# Reviewing minibinder mutations against an AsnC family regulator

The target was a transcriptional regulator of the AsnC family, and its sequence may represent just one domain. The site comprised a helix, a nearby strand and the loop joining them. All structures and binding effects here were computed estimates that only experiments could confirm.

Target sequence: MNTGHAVQLDGLDVGLIELFAEEPRIGVLECSRRLGVARGTVQARLDKLVARGVIDGFGPAVSPAAVGFGVTSFVTLEISQRHGRDPVVAHLAAIPEVLEAHTITGSGDLLCRIVARSNADLQRVIDQIVSHESIRRASTIIALAEQIPHRVLPLLRSALRGTAPTAAEATGCTQPFSASASPSEVRR

Starting minibinder sequence: MRKDLFMRVDIIRDENGNLYYFLYANGPVYPYRTTSDEEIDFSEPKRKIKKFLKENGLEELYDFFGL

Structure prediction before any mutation:
Amino acid sequence: MNTGHAVQLDGLDVGLIELFAEEPRIGVLECSRRLGVARGTVQARLDKLVARGVIDGFGPAVSPAAVGFGVTSFVTLEISQRHGRDPVVAHLAAIPEVLEAHTITGSGDLLCRIVARSNADLQRVIDQIVSHESIRRASTIIALAEQIPHRVLPLLRSALRGTAPTAAEATGCTQPFSASASPSEVRR
Amino acid sequence: MRKDLFMRVDIIRDENGNLYYFLYANGPVYPYRTTSDEEIDFSEPKRKIKKFLKENGLEELYDFFGL
Repeated sequence: MNTGHAVQLDGLDVGLIELFAEEPRIGVLECSRRLGVARGTVQARLDKLVARGVIDGFGPAVSPAAVGFGVTSFVTLEISQRHGRDPVVAHLAAIPEVLEAHTITGSGDLLCRIVARSNADLQRVIDQIVSHESIRRASTIIALAEQIPHRVLPLLRSALRGTAPTAAEATGCTQPFSASASPSEVRR
Repeated sequence: MRKDLFMRVDIIRDENGNLYYFLYANGPVYPYRTTSDEEIDFSEPKRKIKKFLKENGLEELYDFFGL
């Protein structure tokens, strides 16, 4: 299928996403109160955001640095043409310190983000990566400081500022967003 | 602040499966390690790597290079 159609988010969608991002243990009842909509409306929107893939998970965000993996590096790999990429991807997937890998258009075939406990430990991880015989070349740069962490909320807020009036506004349907209550856990 | 710093480590596999390790450092390229059983003296390139790292405030990377 594909229309390739991106999902359009409204203010309720972004408000719901913000609440869960900022207060991960918030419950549907508290979301209903904070957003000024019925609990059924919150649950339906949440289900819709999940079904459409906008919300792709509810797991905890874990800091590698907090658990001792404070060194980050990016590695570009050139791979032998004989066997394709699948064996190398499987090799990389078996290495826990490889946090993500992407097929790229620039120099090389794969780009990996990796973490390690120290600069000496980084050498070990890189040696483990390059041990696969199909890797012809590995080019490594070391991240010296994280200036902007991974984040998506500013992106979602920016998308709202460009949004035309919603169907709710067109129908004259308004609801006050004035109530607040204590947070409660919604998952776990 | 490390303005105009360029630094990259390349590891290249040859036809026999041996790995050769290079530091690209603001122009110069310094070999510093191999898995080959060839007798290669890396003492001079390693001294230059150490100087480059010190001049750029990167002494924390000595351990990466085995310095």

The binder's first strand paired with the target strand between Arg136 and Thr140, while its second helix lay against the target helix around Asn119 and Gln123. Each mutant was made from, and compared with, the best design so far, called the incumbent. All mutations were in the binder, and residues numbered above 100 belong to the target.

## Ile12Asp, Glu38Phe and Glu60Asp

Ile12 rested on target Arg137, Glu38 had no steady contact, and the backbone of Glu60 hydrogen-bonded to target Asn119. The mutant was predicted to impair binding. Asp12 formed a salt bridge with Arg137, but binder Asp10 lost its own, suggesting that the added charge merely displaced an existing partner. Phe38 found no steady contact, and Asp60 kept the backbone bond.

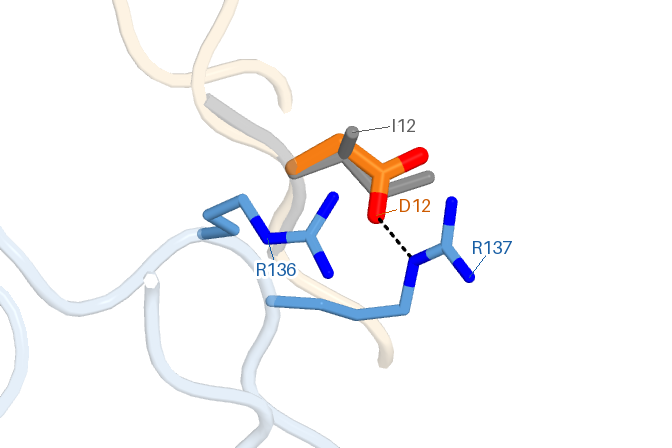
Ile12Asp beside target Arg136 and Arg137, with the old side chain gray, the new one orange and target residues blue. The close-ups each come from a single predicted structure, whose polar contacts are dashed; the description keeps to bonds found in a majority of the models.

## Ile11Tyr

Ile11, in the first strand, packed against target Val130 and paired through its backbone with Ala138. Tyrosine was expected to reduce affinity sharply, and no reliable binding pose emerged. Its ring was probably too large to fit beside the target helix while the strands stayed paired.

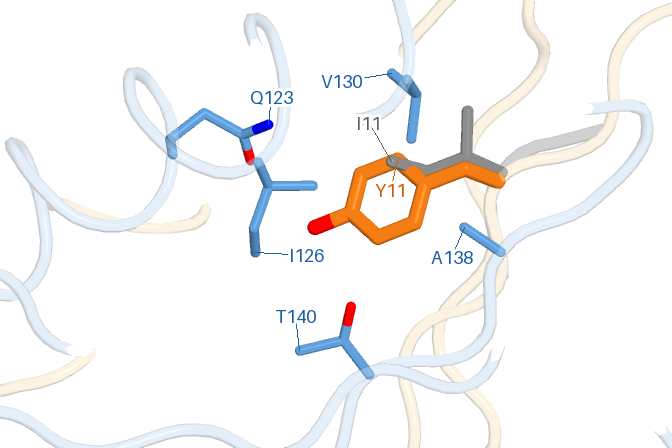
Ile11Tyr with target Gln123, Ile126, Val130, Ala138 and Thr140.

## Asp10Ala, Ile12Trp and Asp63Glu

Asp10 made a salt bridge with target Arg137 and a hydrogen bond to Ser139. Ile12 lay on Arg137, and Asp63 on target Ala120. Together these mutations were predicted to impair binding. Trp12 and Glu63 kept their predecessors' partners, but Ala10 only grazed Ala138, and binder Arg8 traded its packing for a hydrogen bond to Ser139. Losing the Asp10 carboxylate was a plausible, though not isolated, cause.

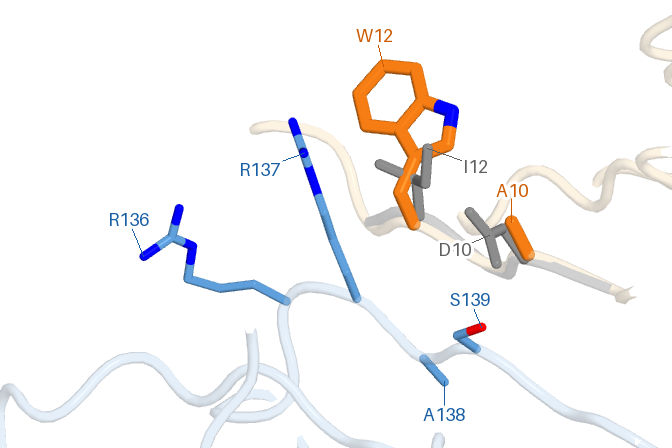
Asp10Ala and Ile12Trp along target Arg136 to Ser139.

## Leu19Phe, Glu60Arg and Phe64Tyr

Leu19 brushed target Val130, Glu60 bonded to Asn119, and Phe64 nestled among Asn119, Leu122, Gln123 and Ile126 of the target helix. A large reduction in affinity was expected, and the binder could not be placed with confidence. Tyr64 may have brought a hydroxyl into a partly nonpolar patch, although either other mutation could have contributed.

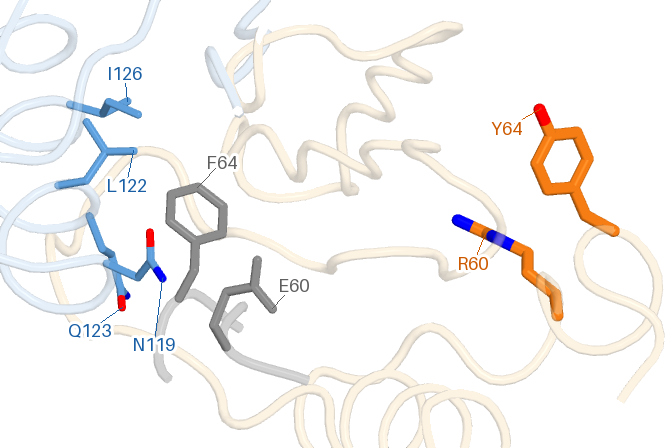
Phe64Tyr and Glu60Arg, overlaid on the incumbent's pose, with target Asn119, Leu122, Gln123 and Ile126.

## Asp10Ala, Arg33Pro and Leu61Ile

Asp10 and Arg33 formed salt bridges with target Arg137 and Asp127, respectively, while Leu61 leaned on Asn119 and Ile142. This combination was predicted to impair binding severely and left the pose uncertain. It removed charges from opposite sides of the interface, and proline, lacking an amide hydrogen, may also have disrupted the binder's third strand.

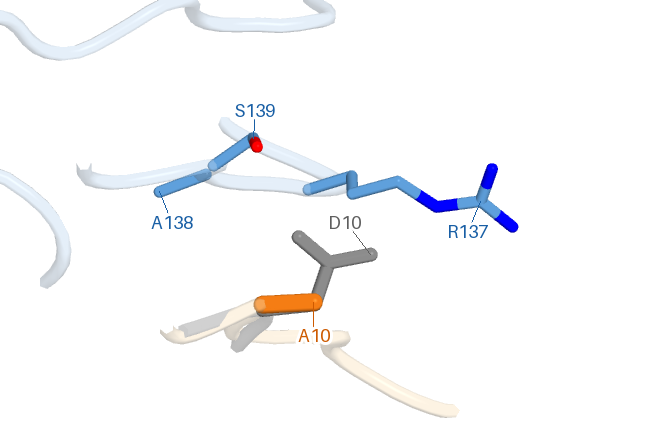
Asp10Ala near target Arg137, Ala138 and Ser139.

## Ile11Val

This mutation shortened the side chain facing target Val130 by one carbon. It was expected to enhance affinity, and the mutant became the incumbent. Val11 retained both the packing and the backbone pairing with Ala138. Binder Tyr21 now packed against target Gln123, and Tyr32 hydrogen-bonded to it. The smaller, still strand-favoring residue may have let the binder's sheet settle closer to the helix.

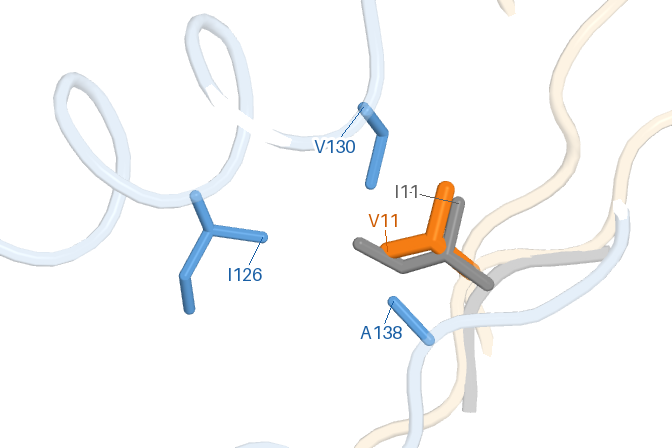
Ile11Val with target Ile126, Val130 and Ala138.

## Glu60Asp

Glu60, in the second helix, engaged target Asn119 through its backbone. Shortening it was predicted to leave binding essentially unchanged, so the incumbent stayed. Asp60 made the same bond, which suggested that the earlier setback involving this mutation owed more to Ile12Asp or Glu38Phe.

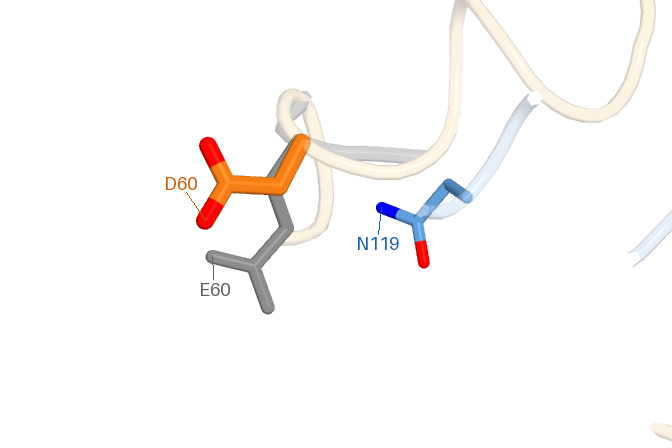
Glu60Asp next to target Asn119.

## Glu60Asn

Here the residue bonded to target Asn119 lost its negative charge. No appreciable change in affinity was expected, and Glu60 was retained. Asn60 preserved the backbone bond, and binder Tyr21 added packing against target Asp127. The charge at position 60 appeared dispensable.

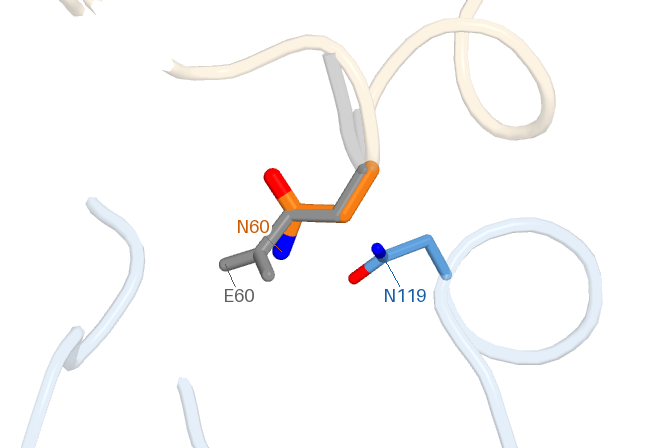
Glu60Asn beside target Asn119.

## Arg8Glu, Leu19Gln and Asp63Leu

Arg8 lay across target Ser139 and Ile141, close to the like-charged Arg137. Leu19 and Asp63 made only glancing contact with target Val130 and Ala120. The mutant was predicted to impair binding. Yet Glu8 kept the packing without the repulsion, Gln19 bonded to the Val130 backbone, and Leu63 packed against Ala120. These contacts did not explain the result.

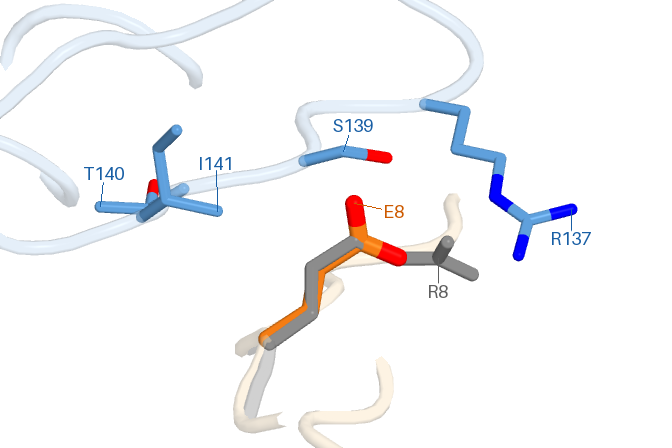
Arg8Glu with target Arg137, Ser139, Thr140 and Ile141.

## Arg8Gln, Tyr24Ile and Pro31Leu

Arg8 sat near target Arg137, to which Tyr24 hydrogen-bonded, while Pro31 had no steady partner. These mutations were predicted to improve binding, and all three passed into the new incumbent. Gln8 still packed on target Ser139 and Ile141, whereas neither Ile24 nor Leu31 made lasting contact. Relief of charge repulsion may have helped, though the Glu8 mutant had relieved it too. Isoleucine and leucine may also have suited the binder's own strands, so no single mutation could take the credit.

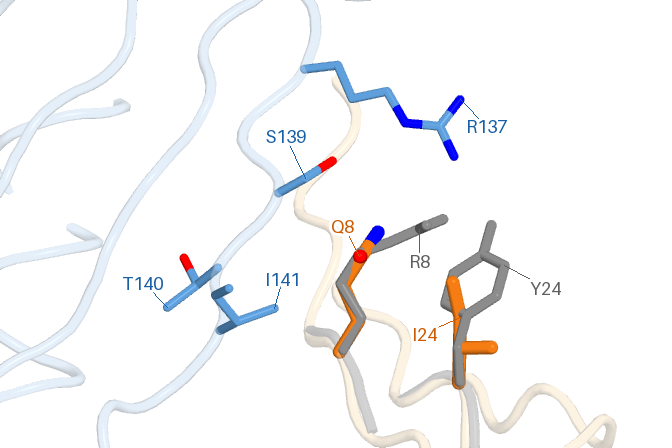
Arg8Gln and Tyr24Ile with target Arg137, Ser139, Thr140 and Ile141.

## Asp63Glu

Asp63, in the second helix, only just reached target Ala120. With glutamate, affinity was expected to stay about level, and the mutation was not kept. The longer side chain packed on both Asn119 and Ala120, but extra contact at this edge apparently added little.

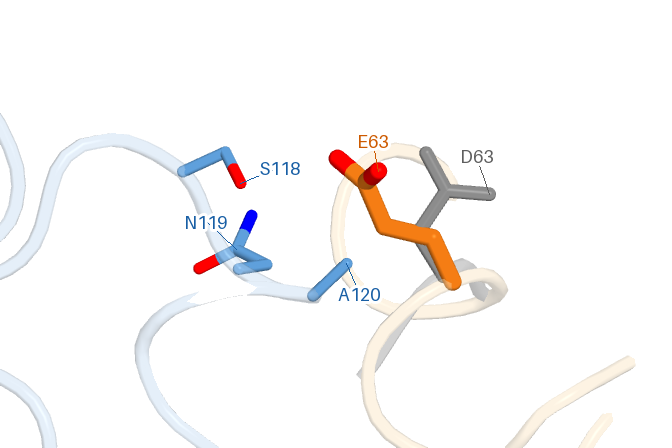
Asp63Glu near target Ser118, Asn119 and Ala120.

## Tyr21Lys

Tyr21, in the second strand, packed against target Gln123 and hydrogen-bonded to Asp127. Lysine was predicted to impair binding. It bonded to Gln123 and formed a salt bridge with Asp127, but binder Arg33 lost its bridge to that aspartate. As at Arg137, a second charged partner seemed to replace the first, here at the cost of an aromatic ring.

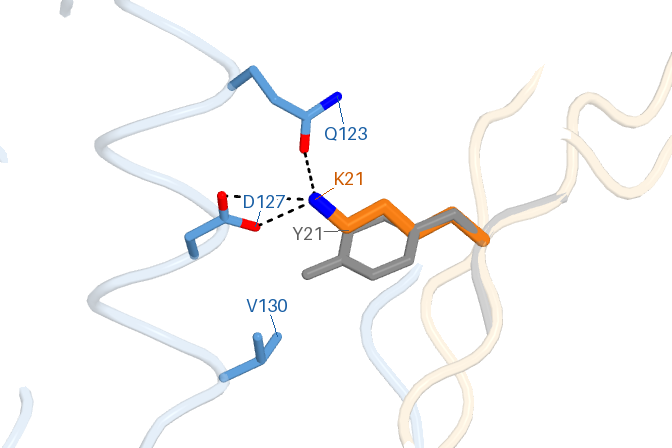
Tyr21Lys with target Gln123, Asp127 and Val130.

## Asp10Gly, Tyr32Trp and Phe64Tyr

Asp10 engaged target Arg137 and Ser139, Tyr32 hydrogen-bonded to Gln123, and Phe64 covered the helix patch that included Ile126. Affinity was expected to fall steeply. Gly10 and Trp32 hardly met the target, Tyr64 no longer packed on Ile126, and binder Gln8 lost contact with Ile141. The damage was probably shared, and flexible glycine may also have loosened the pairing strand.

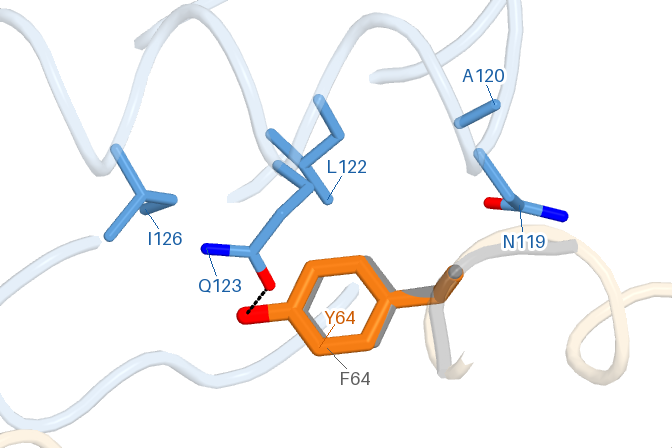
Phe64Tyr with target Asn119, Ala120, Leu122, Gln123 and Ile126.

## Val11Thr, Tyr20Trp and Ile24Asp

Val11 packed against target Val130, while Tyr20 and Ile24 had no steady target contacts. This mutant was predicted to impair binding greatly, and no dependable pose was found. Threonine resembles valine in shape but would place a hydroxyl against a nonpolar surface. The other mutations may have unsettled the binder's second strand.

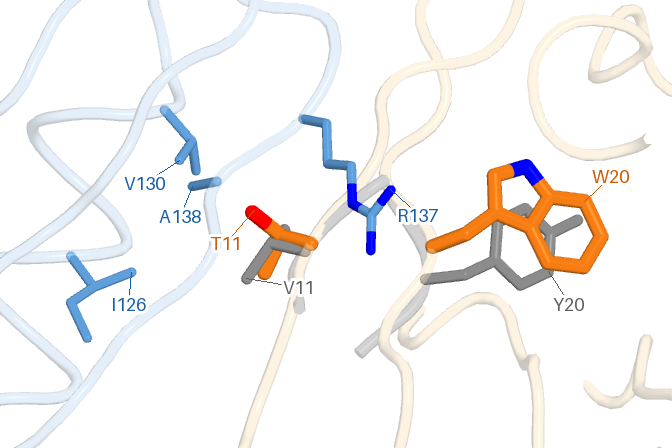
Val11Thr and Tyr20Trp with target Ile126, Val130, Arg137 and Ala138.

## Val11Ile, Tyr21His and Asp63Glu

Val11 faced target Val130, Tyr21 contacted Gln123 and Asp127, and Asp63 skimmed Ala120. The predicted effect on binding was negligible, so the incumbent remained. Ile11 kept valine's contacts, and His21 made only faint ones, while Glu63 hydrogen-bonded to the target backbone at Asn119 and Ala120. Gains and losses may have cancelled, or valine's advantage may have depended on its neighbors.

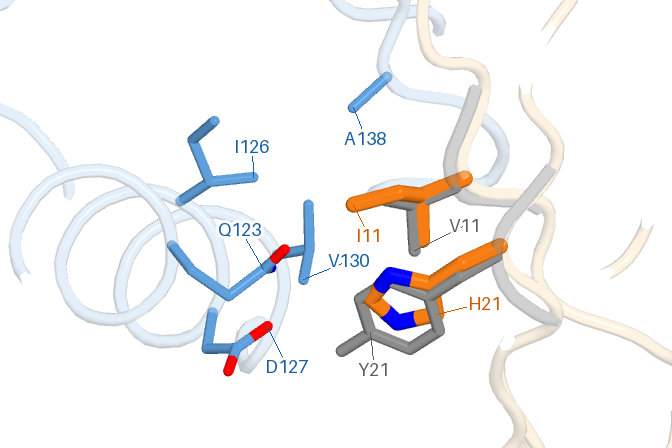
Val11Ile and Tyr21His with target Gln123, Ile126, Asp127, Val130 and Ala138.

## Arg13Asn, Leu19Tyr and Tyr32Gln

Arg13 hydrogen-bonded to the target backbone at Val130, His132, Glu133 and Ile135, and its own backbone paired with Arg136. Leu19 lightly touched Val130, and Tyr32 bonded to Gln123. Changing them was expected to reduce affinity drastically and gave no trustworthy pose. Asparagine was probably too short to replace arginine at the end of the target helix, although its effect was not separated from the others.

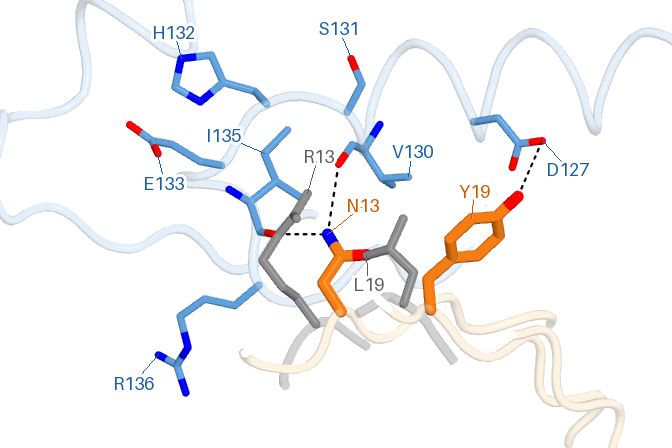
Arg13Asn and Leu19Tyr with target Asp127, Val130 to Glu133, Ile135 and Arg136.

## Tyr32Asn

Tyr32, in the third strand, hydrogen-bonded to target Gln123. This mutation alone was predicted to impair binding severely. Asn32 made no steady contact, and new packing of binder Arg33 on Gln123 did not compensate. Tyrosine's reach probably mattered, and its ring may also have supported the binder's sheet.

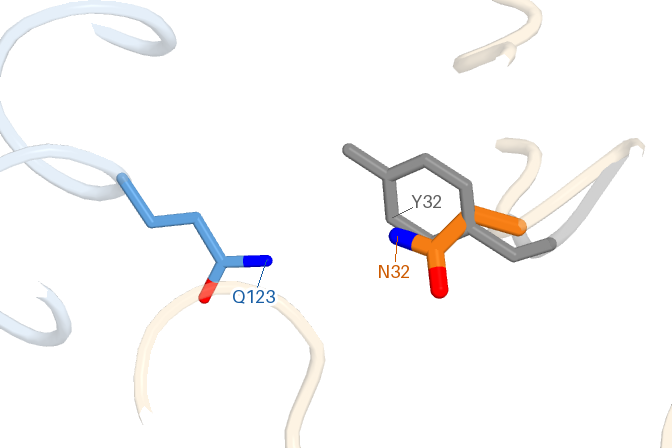
Tyr32Asn near target Gln123.

## The design with Arg8Gln, Ile11Val, Tyr24Ile and Pro31Leu

The best design overall carried these four mutations. It was expected to enhance affinity greatly over the start, and its interface was modelled with confidence.

Final minibinder sequence: MRKDLFMQVDVIRDENGNLYYFLIANGPVYLYRTTSDEEIDFSEPKRKIKKFLKENGLEELYDFFGL

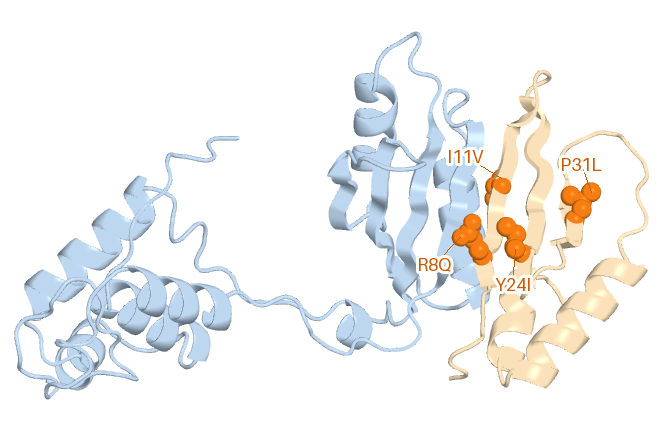
The whole final complex, with the target pale blue, the binder pale orange and side chains that differ from the start as orange spheres.

The predictions favored a binder strand whose positions 9, 11 and 13 paired with target Thr140, Ala138 and Arg136. Position 11 needed a compact nonpolar side chain against Val130, preferably valine, and tyrosine there was strongly disfavored. The best design kept Asp10 for target Arg137 and Ser139, and Arg13 for the backbone at the helix end, with neutral Gln8 over Ile141. Evidence for those three came only from combined mutations.

Along the target helix, the predictions favored Tyr21 and Tyr32 around Gln123, Arg33 opposite Asp127, Leu61 against Ile142, and Phe64 on Leu122 and Ile126. Position 60 tolerated glutamate, aspartate or asparagine, and position 63 either acid. They argued against shortening Tyr32, stripping Asp10 of its side chain, adding hydroxyls at positions 11 or 64, and offering a competing charge to a target residue already in a salt bridge.